A protein surface rich in acidic side chains poses a chemical problem: its carboxylates are comfortable in water, and a binder that covers them must either replace that water with polar partners or leave the charges exposed while it buries the carbon around them. The target here was a multiubiquitin domain-containing protein from Bradyrhizobium, possibly just one domain of it, and the binder was a nanobody. All structures and binding effects below were computed rather than measured, and they may be mistaken.

Target sequence: MANDKEKEVKIVVNGTEHPVAKGTLTFDELTQIAFPGHPTDPNIVFSVTYDKAAQKPDHGSLLPGQEVEVKNHTVFDVTQTNRS

Starting nanobody: QVQLVESGGSLVQPGGSLRLSCAASGRTNSLLAAGWFRQAPGKEREFVAAIRLLTGRTNYADSAKGRFTLSRDNTKNTVYLQMNSLKPDDTAVYYCAASTLVLLSGPGENYDYWGQGTQVTVSS

Backbone model:
């Protein structure tokens, strides 16, 4: 097979490396990467923070409906909290 | 554990149209990408089209642009490849593939699940 230039980057989500398409990732894609198959439950709240992103600022919080541009070694922390 | 089943492959005339379906079953709620690949006799499997399942964003190989349309129905866990203006060079076995990764292209090695293939033959 022809050796293509990399069209993927390797990101880190909760300490685990994931290959993903170069470009942007959405909030919903990141919560599914971190918690595969999680339900859409209004009592479950996710928090997504990032660092070393391919944008300015390269760190911050990602909110629902937003996207973040990724590069090799972009780091995400995704947490899940149940509302009581 | 995900199973993919393609359907819709047939013999068609040049210039004709065909719609392929790929139904997913099992633990499908973790899937983030799906796509179509094809393999003609004596050739390597090649990328045709891919879709990001949560956003609906698509990408097409140059050979498919303008003629093929990939769409999804997440309520049925099914993707469709509408193929128009078919040419003899489109003759191949078409494979559905899916991944838990956010993908929009080949290589095929990043797709975790594959169907059995469906034969499309375009002949006058």
């Amino acid at each position: 097979m022809a050796n293509d230039k990399e069209k993927e980057v390797k990101i880190v989500v909760n300490g685990t490396e994931h290959p993903v398409a170069k470009g942007t990732l959405t909030f919903d894609e990141l919560t599914q990467i971190a918690f595969p198959g999680h339900p859409t439950d209004p009592n479950i709240v996710f928090s997504v923070t990032y660092d070393k992103a391919a944008q300015k600022p390269d760190h911050g919080s990602l909110l629902p409906g937003q996207e973040v541009e990724v590069k090799n070694h972009t780091v995400f922390d995704v947490t899940q909290t149940n509302r009581s | 554990q995900v199973q993919l089943v393609e359907s819709g492959g047939s013999l068609v005339q040049p210039g004709g149209s065909l719609r392929l379906s790929c139904a997913a079953s099992g633990r499908t709620n973790s899937l983030l990408a799906a796509g179509w690949f094809r393999q003609a006799p004596g050739k390597e499997r090649e990328f045709v089209a891919a879709i990001r399942l949560l956003t609906g964003r698509t990408n097409y190989a140059d050979s498919a642009k303008g003629r093929f349309t990939l769409s999804r129905d997440n309520t049925k866990n099914t993707v469709y490849l509408q193929m128009n203006s078919l040419k003899p060079d489109d003759t191949a076995v078409y494979y559905c593939a899916a991944s838990t990764l956010v993908l929009l292209s080949g290589p095929g090695e990043n797709y975790d699940y594959w169907g059995q293939g469906t034969q499309v033959t375009v002949s006058s």

Residues are numbered sequentially along each chain, not by an antibody scheme. In the starting model, the binder's CDR1 lay against the target's helical Q32 and the loop at P36 and G37. CDR2 faced the acidic helix residues D28 and E29, while CDR3 met the strand residues E8, P19 and A21. Each trial altered the current lead, initially this starting design.

Trial 1 made the CDR3 substitutions L101Q and V102L, and predicted binding was weaker. The binder's L101 had rested on the target's P19, which glutamine only grazed, although the binder's L103 now met it. V102 had nestled against the target's L25, E29 and I33. Leucine kept the backbone hydrogen bond to A21 but, of those side chains, held only E29. Lost hydrophobic contact at either position could explain the decline.

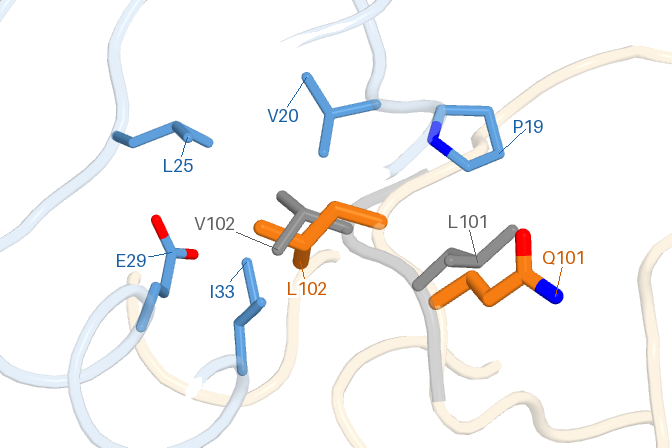
L101Q and V102L beside target P19, V20, L25, E29 and I33, with old side chains gray, new ones orange and target residues blue. In every panel, a dashed line is a polar contact in that particular model; the discussion ignores those that don't recur across predictions.

Trial 2 paired R52Q in CDR2 with L101Y, and the predicted effect was strongly negative. The binder's R52 had formed a salt bridge with the target's E29 and a hydrogen bond to the T24 backbone. Glutamine is shorter and uncharged, so it cannot supply that ion pair. The complex could not be modelled reliably, however, and the tyrosine may also have contributed.

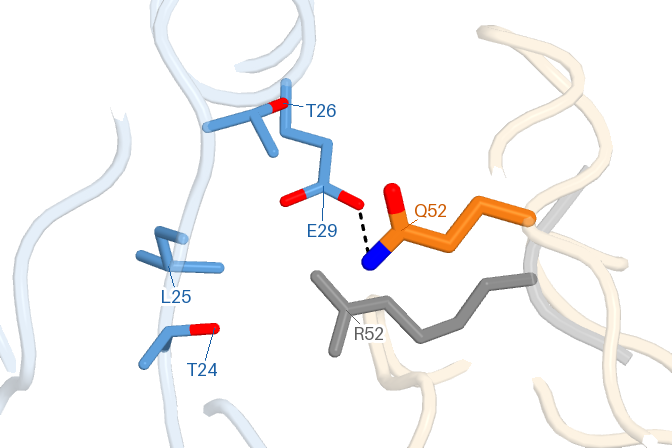
R52Q with target T24, L25, T26 and E29.

In trial 3, L32V in CDR1 was predicted to diminish binding. The leucine had leaned on the target's Q32. No dependable arrangement emerged for the variant, but valine, shorter and branched close to the backbone, plausibly could not reach the helix as well.

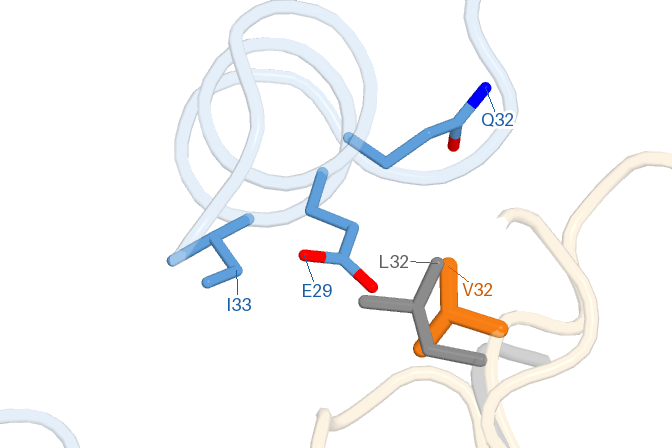
L32V with target E29, Q32 and I33.

Trial 4 tried L32Y, which was expected to be a much weaker binder. Again its placement was uncertain. With both a smaller and a larger side chain faring worse, the space beside the target's Q32 seemed to suit leucine's size and shape.

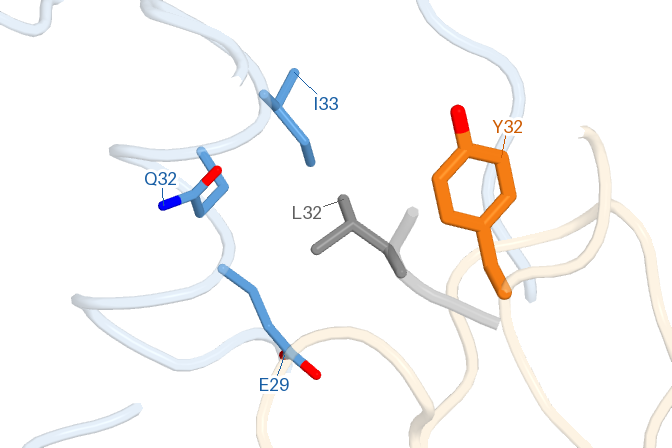
L32Y with target E29, Q32 and I33.

Trial 5 combined N29Q in CDR1 with T55E in CDR2 and was predicted to be neutral. The longer amide stayed against the target's G37 but lost asparagine's hydrogen bond to that backbone. Glutamate made firmer contact with the target's T26 than threonine had, while bringing its charge near E67. Gains and costs may have cancelled, and the current lead was retained.

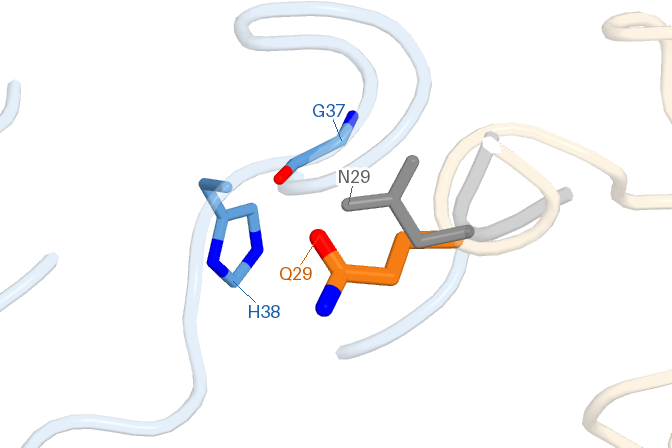
N29Q with target G37 and H38.

With L54Y in CDR2 and L103I in CDR3, trial 6 gave stronger predicted binding. Tyrosine lay against the target's D28 and E29, as leucine had, and position 103 still only brushed E8 and A21. A broad ring with a polar hydroxyl may suit an exposed acidic helix, but the whole binder also shifted. Its R27 reached the target's G37, N29 bonded to the H38 backbone and F47 met D4, while S30 drew back from P36. Neither substitution could be credited alone, and both entered the current lead.

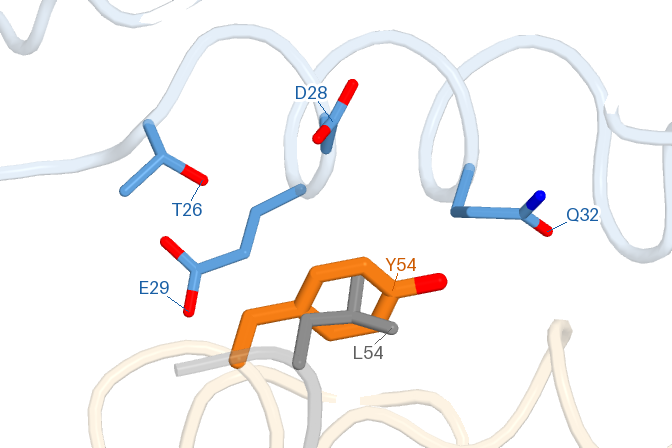
L54Y with target T26, D28, E29 and Q32.

Trial 7 introduced N110Y in CDR3, which was predicted to boost binding. The asparagine, hydrogen-bonded to the target's E8 at the start, by now scarcely reached it. Tyrosine spanned E8 and P19, and aromatic rings often sit well against proline. That added surface probably outweighed the contacts lost around the target's N3 and D4. The substitution was carried forward.

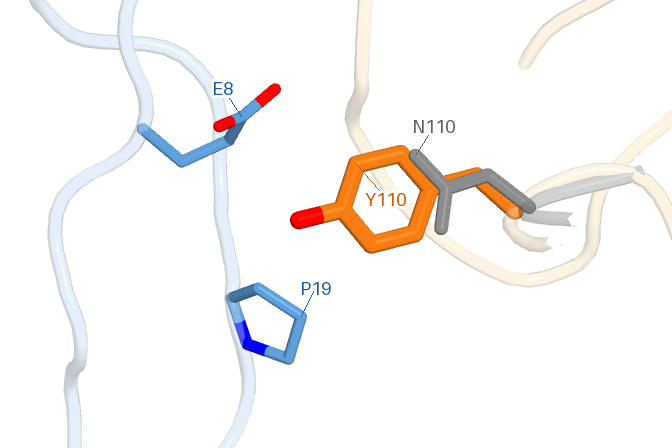
N110Y with target E8 and P19.

Trial 8 brought together S30I in CDR1 with L101K and P107N in CDR3, and the predicted effect was positive. Lysine kept leucine's contact with the target's P19, presumably through its carbon chain, and added a charge that may suit an acidic partner. I30 and N107 made only glancing contacts. Elsewhere, the binder's framework D62 gained a hydrogen bond to the target's N3 and V102 settled against I33, while R57 lost its salt bridge to E6. The contacts singled out no cause, and all three substitutions joined the current lead.

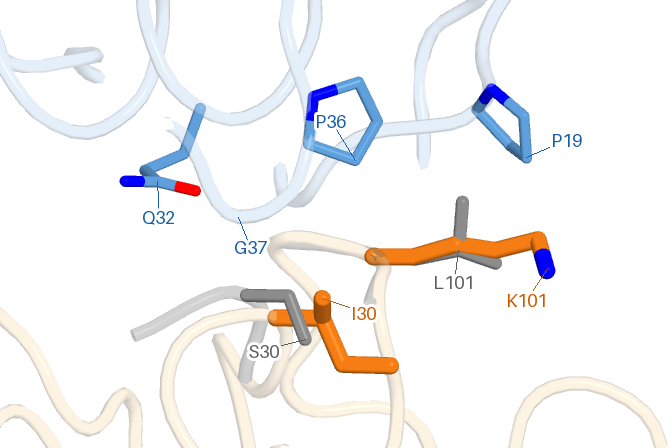
S30I and L101K with target P19, Q32, P36 and G37.

For trial 9, with I30S, T55R and L104F, predicted binding was much weaker. S30 remained peripheral, and R55 formed a new salt bridge with the target's E67. In CDR3, however, phenylalanine lost the contact L104 had made with the target's E6, and the binder's N59 and D62 let go of D4 and N3. An exposed ion pair may have been poor compensation for those losses.

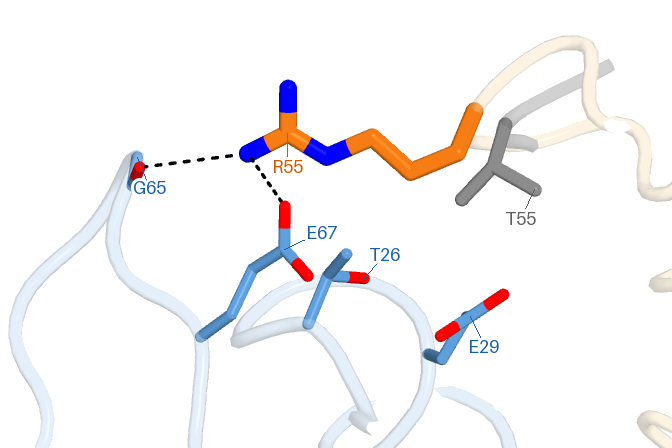
T55R with target T26, E29, G65 and E67.

Trial 10, A33S in CDR1 plus G108A in CDR3, left predicted binding essentially unchanged, and neither substitution was kept. These positions had no lasting contact with the target before or after. The binder's N59 and D62 again lost their hydrogen bonds, so those losses alone probably did not explain the previous trial.

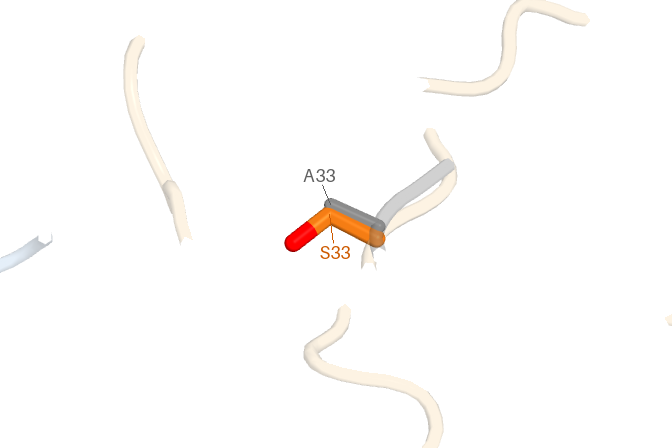
A33S, with no target residue near enough to draw.

The R52H and L104E substitutions of trial 11 were predicted to be highly deleterious. No trustworthy model of the complex resulted, so the explanation is an inference from chemistry. Histidine is short and mostly uncharged, a poor substitute for arginine opposite the target's E29, while glutamate at 104 would put a like charge beside E6.

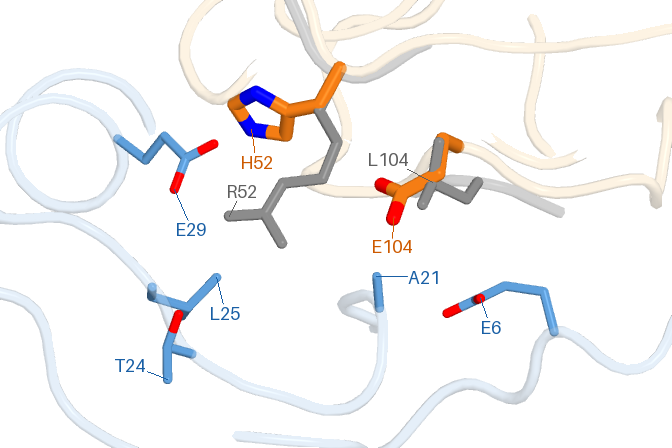
R52H and L104E, overlaid on the earlier design's pose, with target E6, A21, T24, L25 and E29.

Trial 12 carried R52K, K101F and V102Y and was expected to be a far weaker binder. It too could not be placed with confidence. Lysine retains charge but lacks the guanidinium group that may let arginine engage the target's E29 and T24 together. The new rings could also have crowded P19 and the patch at L25 and I33.

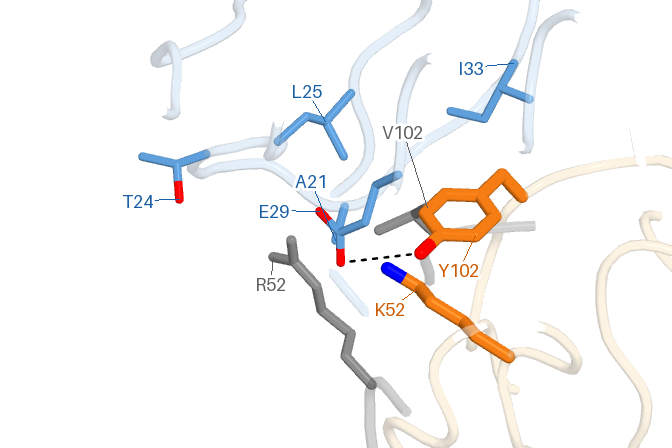
R52K and V102Y with target A21, T24, L25, E29 and I33.

In trial 13, T55H, K101I and N107H were predicted to diminish binding sharply. Histidine at 55 pressed against the target's T26, isoleucine still met P19, and position 107 still skimmed D4. Contacts were even gained elsewhere, so they did not explain this result. Removing the lysine's positive charge was one possible cost.

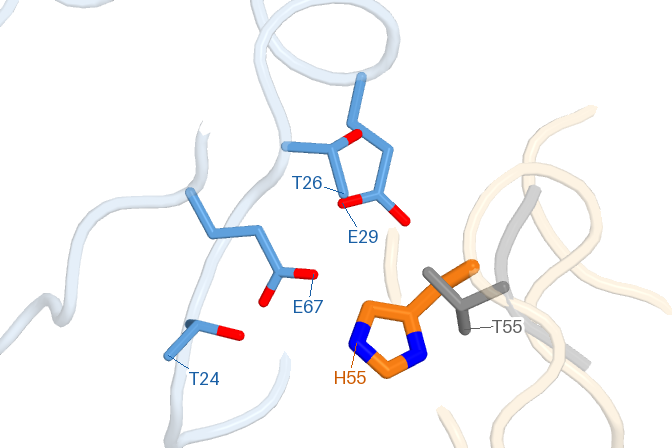
T55H with target T24, T26, E29 and E67.

Trial 14 changed CDR3 through V102I, L104S and Y110A, with a strongly negative predicted effect. Isoleucine kept the backbone bond to the target's A21 but traded I33 for V20. Serine hardly reached E6, alanine gave up tyrosine's contacts with E8 and P19, and the binder's L32 left Q32. The loss at 110 was consistent with trial 7, although it was not isolated here.

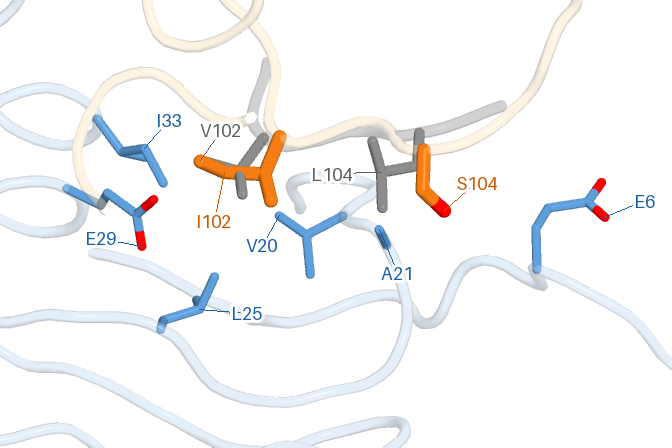
V102I and L104S with target E6, V20, A21, L25, E29 and I33.

Predicted binding was far weaker with Y54N and L104V in trial 15. Asparagine gained a hydrogen bond to the target's T26 and stayed against E29, but no longer covered D28. Valine still touched E6, yet the binder's V102 lost I33 and S105 lost its hydrogen bond to E8. Smaller side chains may have loosened the fit of both loops.

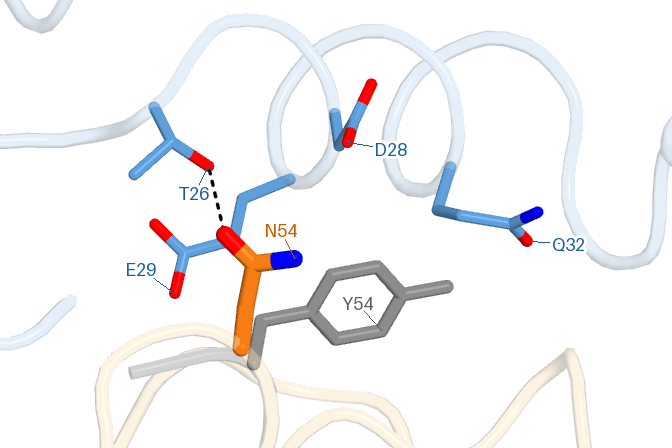
Y54N with target T26, D28, E29 and Q32.

Trial 16 combined L32F with G106R in CDR3 and was predicted to be markedly deleterious. Phenylalanine extended leucine's contact with the target's Q32 to E29 and I33. Arginine kept a backbone hydrogen bond to the target's D4 and lay against it without forming a salt bridge. The extra contact may have come with strain, since tyrosine at 32 had also fared poorly and glycine permits backbone shapes that arginine resists.

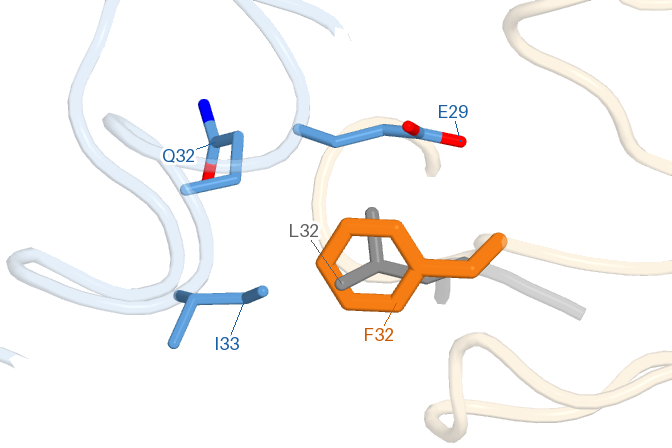
L32F with target E29, Q32 and I33.

The best design overall was the one from trial 8, carrying S30I, L54Y, L101K, L103I, P107N and N110Y. Its interface was modelled with confidence, and its predicted binding was much stronger than that of the starting nanobody.

Final nanobody: QVQLVESGGSLVQPGGSLRLSCAASGRTNILLAAGWFRQAPGKEREFVAAIRLYTGRTNYADSAKGRFTLSRDNTKNTVYLQMNSLKPDDTAVYYCAASTKVILSGNGEYYDYWGQGTQVTVSS

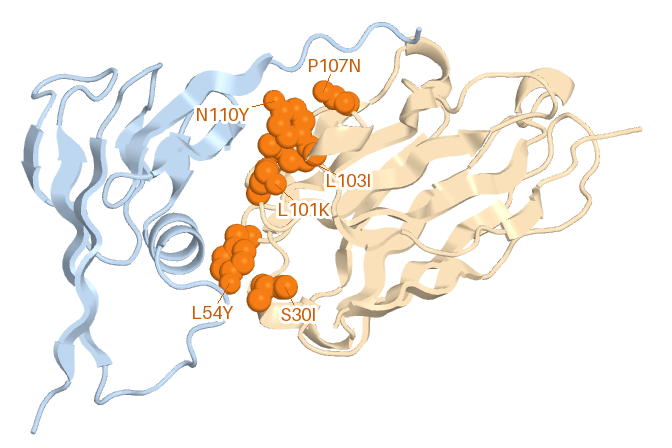
The final complex, with the target pale blue, the binder pale orange and side chains that differ from the start as orange spheres.

Against this target's helix, the predictions favor arginine at binder position 52, pairing with E29 and the T24 backbone, tyrosine at 54 over D28 and E29, and leucine at 32 against Q32. In CDR3 they favor a compact valine at 102, bonded to the A21 backbone and tucked against L25 and I33, with leucine at 104 beside E6 and tyrosine at 110 across E8 and P19. Lysine at 101 suited P19 in the best combination. Only the preferences at 32 and 110 rest on single substitutions, so the rest are less certain. The predictions argue against replacing R52, resizing L32, enlarging V102 or trimming the side chains at 54, 104 and 110. They also caution against trading a close fit for a new salt bridge or hydrogen bond at the rim.